The binder covers a patch of loops, strands and helices on the TNase-like domain of Staphylococcal nuclease domain-containing protein 1 from Drosophila melanogaster. This surface mixes charged, polar and hydrophobic side chains, and the binder is a 121-residue nanobody.

Target sequence: NPVKAIIEHVRDGSTVRAFLLPDFHYITLMISGIRCPGVKLDADGKPDLSVKVPFADEARYYVETRLLQRDVEIRLESVNNSNFIGTILYPKGNIAESLLREGLAKCVDWSMAVMKTGTDKLRAAERFAKEKRLRQWQD

Starting nanobody: EVQLVESGGGVVQPGGSLRLSCAASGFTFSNFAMSWVRQAPGKGPEWVSAIIANGGSTYYADSVKGRFTISRDNSKNTLYLQMNSLRPEDTALYYCAKDSDGSFGGEYDISSQGTLVTVSS

Predicted starting complex, target first:
């Protein structure tokens, strides 16, 4: 069942930190089914901030302006070590679908495999962005 | 320089087993999630399985669940795929892939030759 939550921090377009209500458990949540551009990792697995990743800031901003400090619903779908994997539902629907339609995310096969429903809508949104050559699909 | 070298492929009959290995170098293997991806003749790449950096969680495509087992040995910088109950539709070129952006087996950097698995009677 979805739980109410407040998005406290947006790390990148596909990763947020949130308070789960009513107990205010503070979690890191990876958005199910997608990956937005973010930081690249160096050979040791640490963030390589010297690499500028196209659309990373735009994806983060997109999520910030829509979700930051708002009440949302989160459907928790899996746990991966100390990170939760789940769907964020806001007034316009699934934020993952919105990001995909804008060309700000790509579908991720293993992450979609943990979702019980909605994968067809995500693939359709990605196809829309590809056909329109939006952002990450512009060439 | 990141290098991934797959081995262990071959020709087997349906119902048979194979164990694939992937030797990794050029990066700190134990800090990265890894995946197996396959490509059948005339088809696009298909994700098969993923394993997180410490080996604690594994993920499988529905088509291989219950038959394939991914594992890793971080002391040997080696990724494995145990394939049991093989079927003709498992025939493909198999690649290992390193997670390059912290997405736990998301986007694939396939830069190797792969190892061919042929399942035929």
């Amino acid at each position: 069942n979805p739980v109410k939550a407040i998005i406290e921090h947006v790390r990148d377009g596909s990763t947020v930190r949130a308070f789960l209500l009513p107990d205010f458990h503070y979690i890191t949540l990876m958005i199910s089914g997608i990956r937005c551009p973010g930081v690249k990792l160096d050979a040791d697995g640490k963030p390589d901030l010297s690499v500028k990743v196209p659309f990373a800031d735009e994806a983060r901003y997109y999520v910030e302006t829509r979700l930051l400090q708002r009440d949302v619903e989160i459907r928790l779908e899996s746990v991966n070590n100390s990170n939760f994997i789940g769907t964020i539902l806001y007034p316009k629907g699934n934020i993952a679908e919105s990001l995909l339609r804008e060309g700000l995310a790509k579908c991720v096969d293993w992450s979609m495999a943990v979702m019980k429903t909605g994968t067809d809508k995500l693939r359709a949104a990605e196809r829309f962005a590809k056909e329109k050559r939006l952002r990450q699909w512009q060439d | 320089e990141v290098q991934l070298v797959e081995s262990g492929g071959g020709v087997v009959q349906p119902g048979g087993s194979l164990r694939l290995s992937c030797a990794a170098s050029g990066f700190t293997f134990s800090n990265f999630a890894m995946s197996w991806v396959r490509q059948a003749p005339g088809k696009g790449p298909e994700w098969v399985s993923a394993i997180i950096a410490n080996g604690g969680s594994t993920y499988y495509a529905d088509s291989v669940k219950g038959r394939f087992t991914i594992s890793r040995d971080n002391s040997k910088n080696t990724l494995y795929l145990q394939m049991n109950s093989l079927r003709p539709e498992d025939t493909a070129l198999y690649y290992c892939a390193k997670d390059s952006d912290g997405s736990f087996g998301g986007e694939y950097d396939i830069s190797s030759q792969g190892t061919l698995v042929t399942v035929s009677s």

Every structure and binding outcome here is computed, and none comes from measurement. Numbering runs sequentially along each chain, without an antibody scheme. Target residues are marked "target", and all others belong to the binder.

In the starting model, F27, T28, N31, F32 and S100 meet the loop from target L41 to G45. W47, Y59 and F104 gather around target W110, while D101 forms a salt bridge with target R35. This design is the current lead until another outranks it.

## Trial 1

Do F27I, F32L, S100W and G106V together increase binding, decrease it or leave it unchanged?

Prediction: Binding is expected to decrease sharply, and the changes are dropped. In the current lead, F27 and F32 rest against the loop around target A43, and S100 shares a backbone hydrogen bond with target L41. The variant cannot be placed reliably on the target. Lost aromatic packing or added bulk could be responsible, but no single change can be blamed.

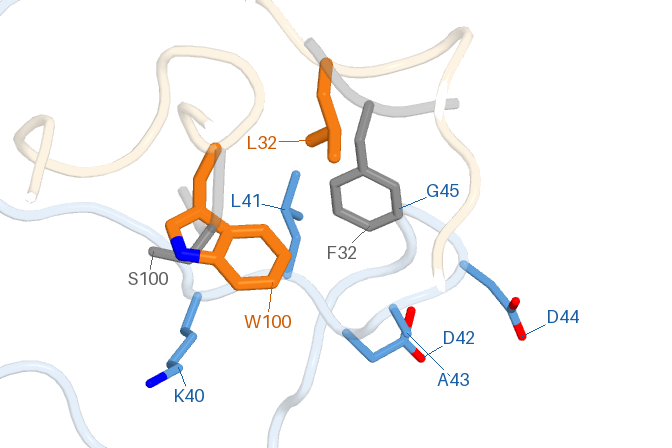
F32L and S100W beside target K40 to G45, with old side chains gray, new ones orange and target residues blue. These views use one predicted model apiece and draw its polar contacts as dashes; some don't hold up in repeat predictions, and the text doesn't count them.

## Trial 2

How does G106Y affect complex formation?

Prediction: Complex formation is predicted to be about the same, so the current lead stays. Glycine only grazes target V108 and W110, whereas tyrosine packs against that tryptophan. Contacts appear at target N80, N81 and N83, but others with target R35 and D109 disappear, which may cancel the gain.

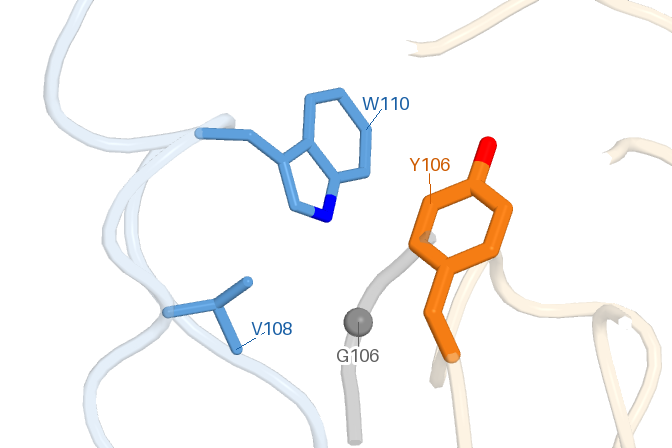
G106Y with target V108 and W110.

## Trial 3

True or false: relative to the current lead, would S103D favor binding?

Prediction: False; modelled binding is essentially unaffected, and the change is set aside. Serine touches target R35 and hydrogen-bonds through its backbone to target W110, while aspartate finds no lasting partner. Hydrogen bonds form with target V79 and N80 as F32 and S100 lose contacts with target L41, suggesting an even trade.

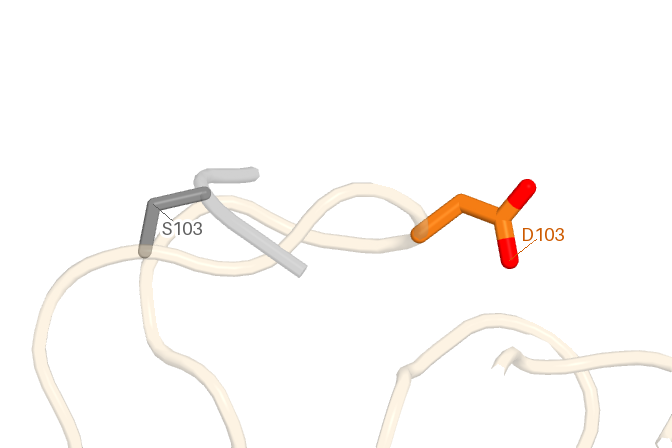
S103D, with the old binder laid onto the new pose and no target residue near enough to draw.

## Trial 4

Is binding increased, decreased or unchanged by G105S?

Prediction: Computed binding is roughly unchanged, and the current lead stands. Glycine only brushes target W110; serine adds a hydroxyl and hydrogen-bonds to the backbone of target R35 and K106. However, F32 and S100 again lose contacts with target L41, possibly offsetting the new bonds.

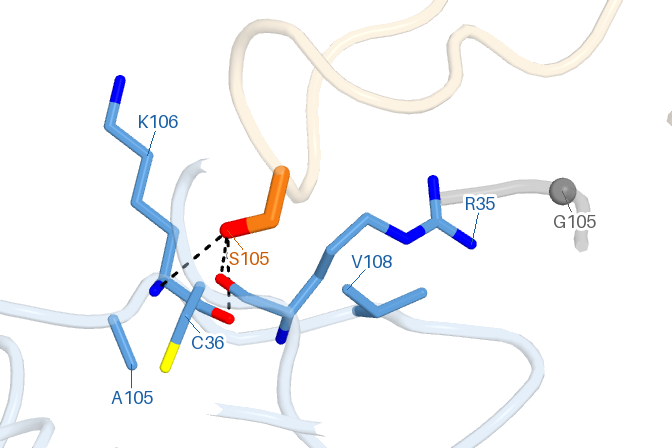
G105S near target R35, K106 and V108, with the old binder laid onto the new pose.

## Trial 5

What do S100Y, D101S and F104L do to complex formation?

Prediction: Complex formation is predicted to be disfavored, and none is kept. The changes remove the charge that pairs D101 with target R35 and the F104 ring that lies against target M30 and W110. They also enlarge the residue bonded to target L41. No dependable pose emerges, so the cause remains open.

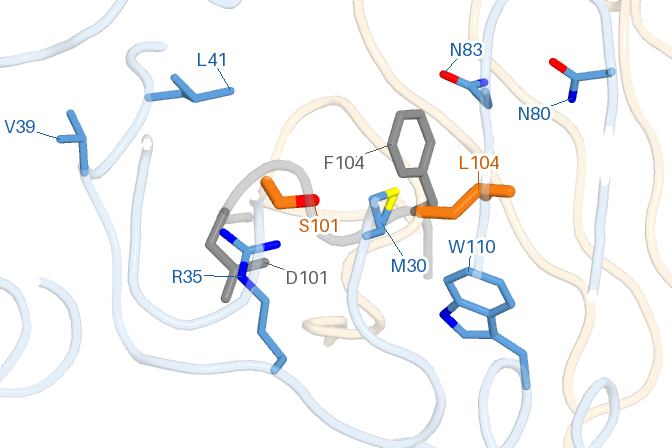
F104L and D101S with target M30, R35, L41 and W110.

## Trial 6

True or false: would I52F, G102A, S103D and F104L favor binding over the current lead?

Prediction: True, by a slight computed margin, and all four enter the current lead. F52 packs against target N83, where isoleucine only skims target N80 and N81. L104 keeps contact with target W110 and adds a backbone hydrogen bond to target R35, while D103 takes over contact with target M30. A102 has no stable partner, and the backbone bonds from S100 and D101 are lost. The small gain belongs to the group.

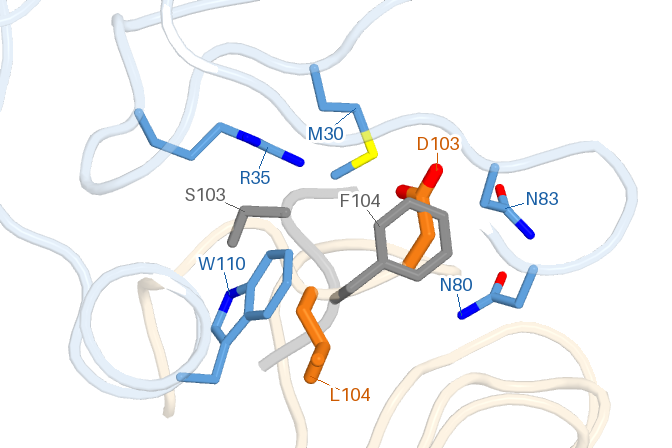
F104L and S103D among target M30, R35, N83 and W110.

## Trial 7

In this background, does G105S increase binding, decrease it or leave it unchanged?

Prediction: Predicted binding increases, and S105 is carried forward. Like glycine, the serine makes only glancing contact with target R35 and V108, but D103 gains a salt bridge with target R35. Serine is less flexible than glycine and may help position that aspartate, which the trial 4 variant lacks.

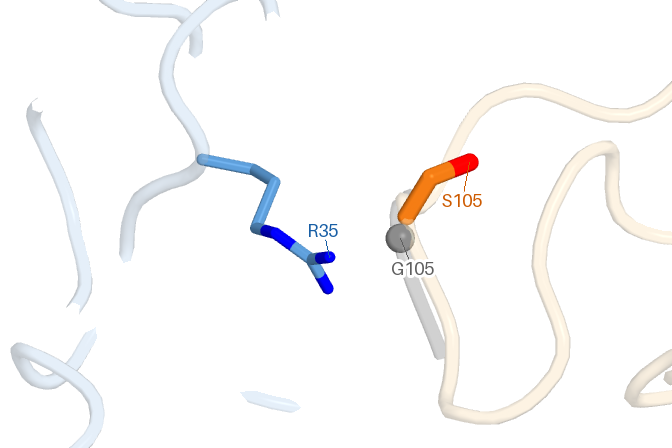
G105S beside target R35.

## Trial 8

What is the outcome of S100L for complex formation?

Prediction: Complex formation is expected to be largely unaffected, so S100 stays. Either side chain only grazes target L41. D101 gains contact with target L41 and E107 pairs with target K106, while G56 loses a hydrogen bond to target N81. These shifts appear to balance.

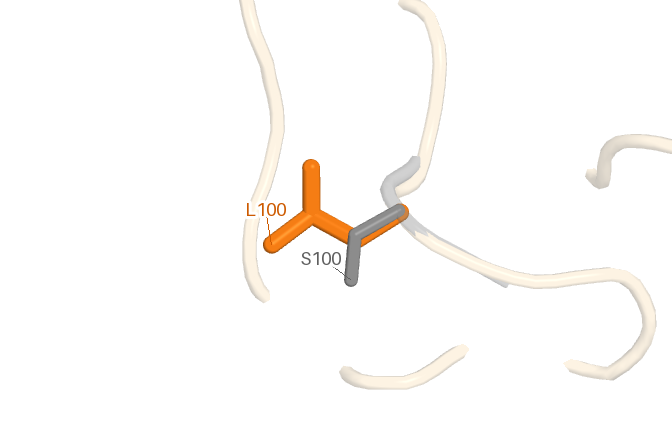
S100L, with no target residue near enough to draw.

## Trial 9

True or false: compared with the current lead, would F52N favor binding?

Prediction: False; it is predicted to disfavor binding, and F52 stays. The ring rests on target N83, which the smaller, polar asparagine hardly reaches. The links from G56 to target N81, Y59 to target I85 and D103 to target R35 also go, suggesting that the ring supports the wider interface.

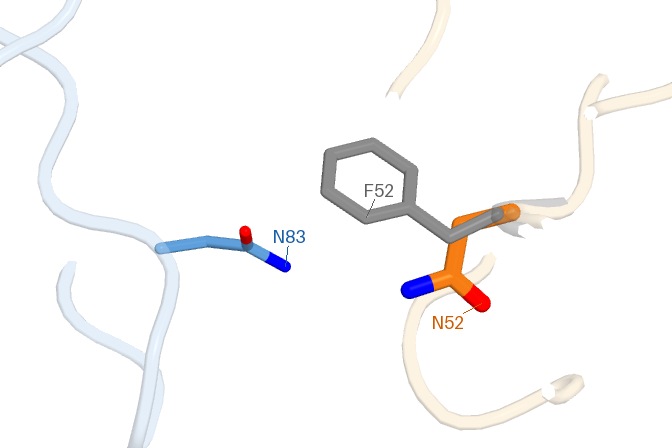
F52N beside target N83.

## Trial 10

Is the effect of N31S on binding an increase, a decrease or no change?

Prediction: Modelled binding increases, and S31 joins the current lead. Asparagine hydrogen-bonds to the backbone of target D44, while serine scarcely meets that loop. T28 also loses a hydrogen bond to target D44, but S100 regains its backbone bond with target L41, and K65 bonds to the backbone of target A113. The shorter side chain may let the binder settle more comfortably.

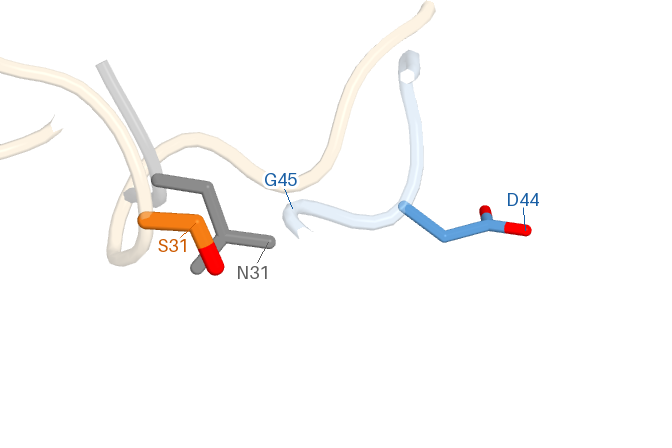
N31S with target D44 and G45.

## Trial 11

How does complex formation respond to A33G, S100R, D101S and D103T?

Prediction: It is predicted to remain about the same, and the current lead is retained. R100 swaps the backbone bond with target L41 for a bond to target G38, but sits near the like charge of target K40. S101 gives up the salt bridge to target R35, while T103 keeps a backbone bond there and touches target M30. Position 33 has no steady contact either way. Gains and losses plausibly cancel.

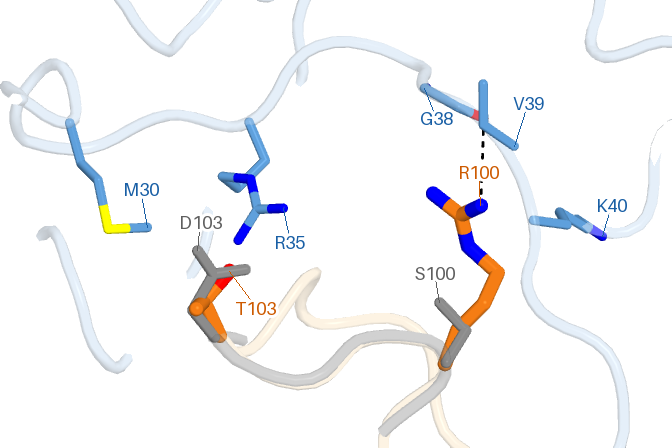
S100R and D103T with target M30, R35, G38 and K40.

## Trial 12

True or false: would F27I, T28K and A102M improve binding relative to the current lead?

Prediction: False; binding is expected to weaken, and the changes are discarded. Local contacts do not explain this: I27 and K28 preserve those with target A43 and D44, and position 102 still just brushes target L41. Elsewhere, D101 and D103 lose bonds to target R35, and K65 to target A113, so the harm may be indirect.

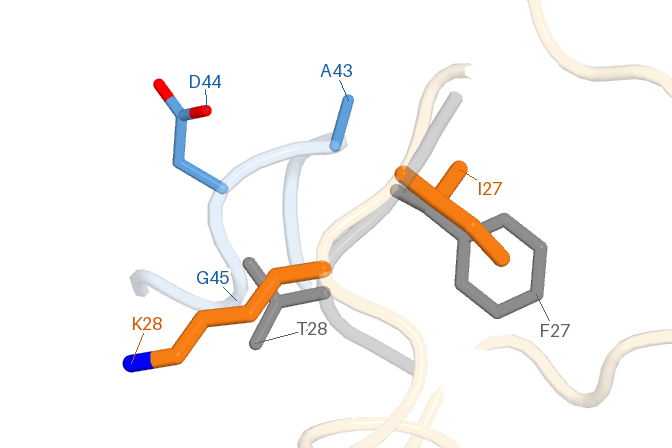
T28K and F27I beside target A43, D44 and G45.

## Trial 13

With S100L, D101S and Y108L, is binding increased, decreased or unchanged?

Prediction: Computed binding is slightly increased, and this variant becomes the current lead. L100 keeps the backbone bond with target L41, S101 loses the salt bridge to target R35, and L108 loses a faint contact with target D109. The contacts offer no clear reason for the gain.

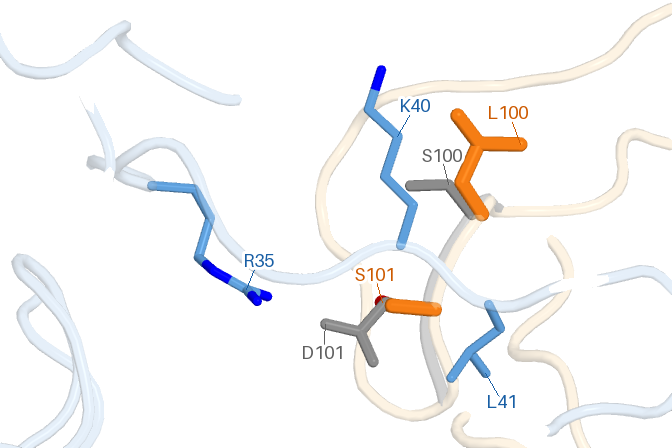
S100L and D101S with target R35, K40 and L41.

## Trial 14

What happens to complex formation with L100S?

Prediction: It is predicted to be strongly disfavored, so L100 stays. Serine retains the backbone bond with target L41 and touches target K40, and G106 gains a bond to target R35. Yet D103 loses its hydrogen bond and salt bridge to that arginine, and F52 leaves target M30. Leucine may help shape the binder loop, though its neutral result in trial 8 suggests that this depends on the surrounding sequence.

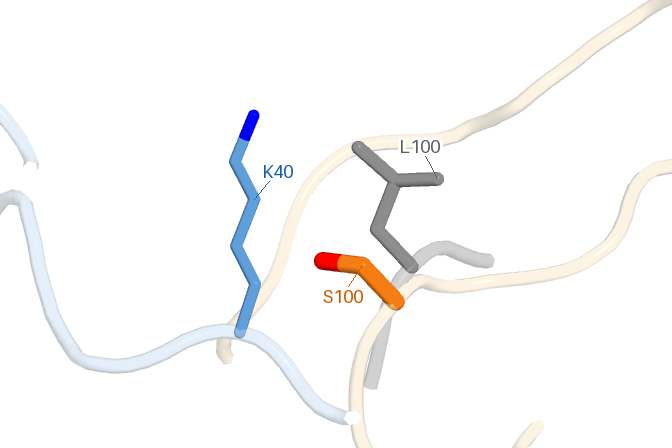
L100S beside target K40.

## Trial 15

True or false: against the current lead, would T28Y, F32L and S105W favor binding?

Prediction: False; predicted binding is far worse, and all three are rejected. In the current lead, T28 and F32 hold the loop around target A43, and S105 lies at the edge of target R35. The variant has no trustworthy pose. Crowding by tryptophan or loss of the F32 ring could contribute, but neither is tested alone.

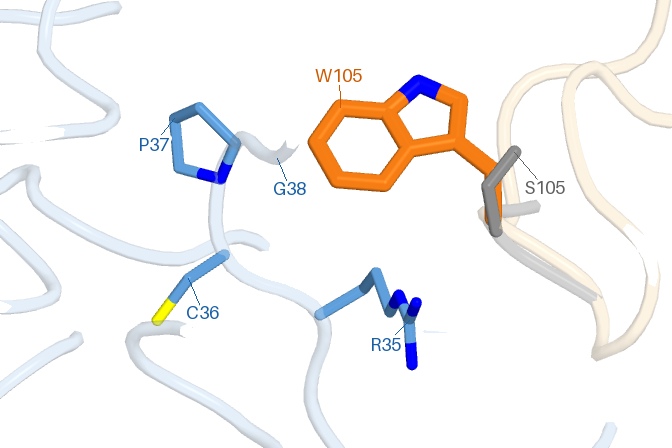
S105W near target R35, C36, P37 and G38.

## Trial 16

Does S101F raise binding, lower it or leave it unchanged?

Prediction: Modelled binding falls steeply, and S101 stays. Serine lightly touches target R35 and L41, whereas phenylalanine packs against target V39 and K40. F52 gains contact with target W110, but both F52 and D103 leave target M30, and D103 loses its backbone bond to target R35. The large ring seems to gain its contacts by displacing the binder loop.

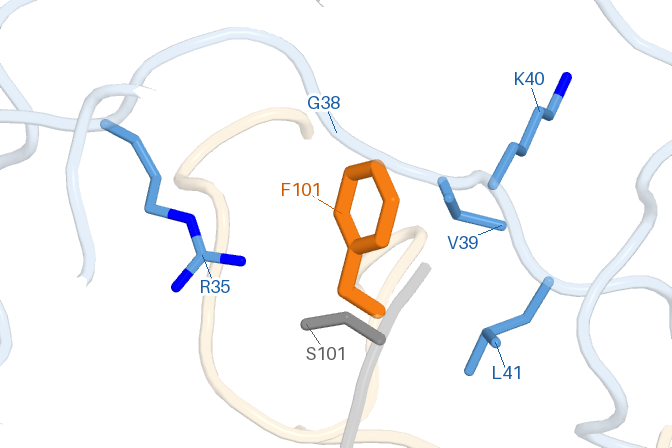
S101F with target R35, V39, K40 and L41.

## Trial 17

What effect does A33G have on complex formation?

Prediction: Complex formation is predicted to be slightly favored, and G33 is kept. Neither residue has a steady target partner, and F52 loses contact with target M30, so the contacts leave this small gain unexplained.

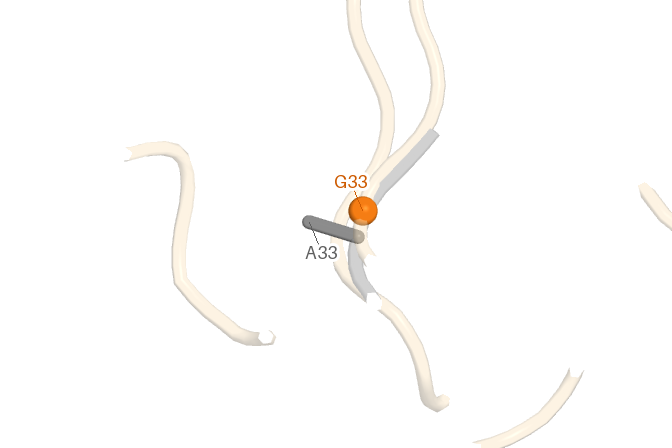
A33G, with no target residue near enough to draw.

## The resulting design

The best design overall comes from trial 17: EVQLVESGGGVVQPGGSLRLSCAASGFTFSSFGMSWVRQAPGKGPEWVSAIFANGGSTYYADSVKGRFTISRDNSKNTLYLQMNSLRPEDTALYYCAKDLSADLSGELDISSQGTLVTVSS

It carries N31S, A33G, I52F, S100L, D101S, G102A, S103D, F104L, G105S and Y108L. Its predicted binding is far better than that of the starting nanobody, and its interface is modelled with confidence.

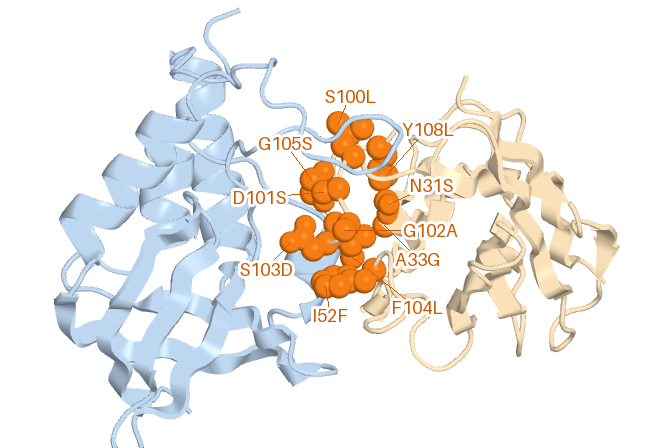
The whole final complex, with the target pale blue, the binder pale orange and side chains that differ from the start as orange spheres.

## What this target wants

The predictions favor a binder that surrounds target W110 with aromatic and hydrophobic side chains, here W47, Y59 and L104. Target R35 takes a salt bridge from the acidic D103 and backbone hydrogen bonds from D103 and L104. The loop from target L41 to G45 is held by the F32 ring and the T28 backbone, with acidic E107 pairing with target K40 nearby. On the strands, phenylalanine at 52 packs against target N83, and the small, polar S57 hydrogen-bonds to target N80 and N83.

The predictions also favor serine at 31 and 105, leucine at 100 and, slightly, glycine at 33. These probably act indirectly, and the benefits at 100 and 105 depend on the rest of the sequence.

They argue against phenylalanine at 101, asparagine at 52 and a return to serine at 100 in the later design, each of which costs D103 a bond to target R35. Combinations that replace the ring at 27 or 32 also fare poorly, although those changes are never isolated. Throughout, the predictions favor preserving the existing network of contacts over adding new ones at its expense.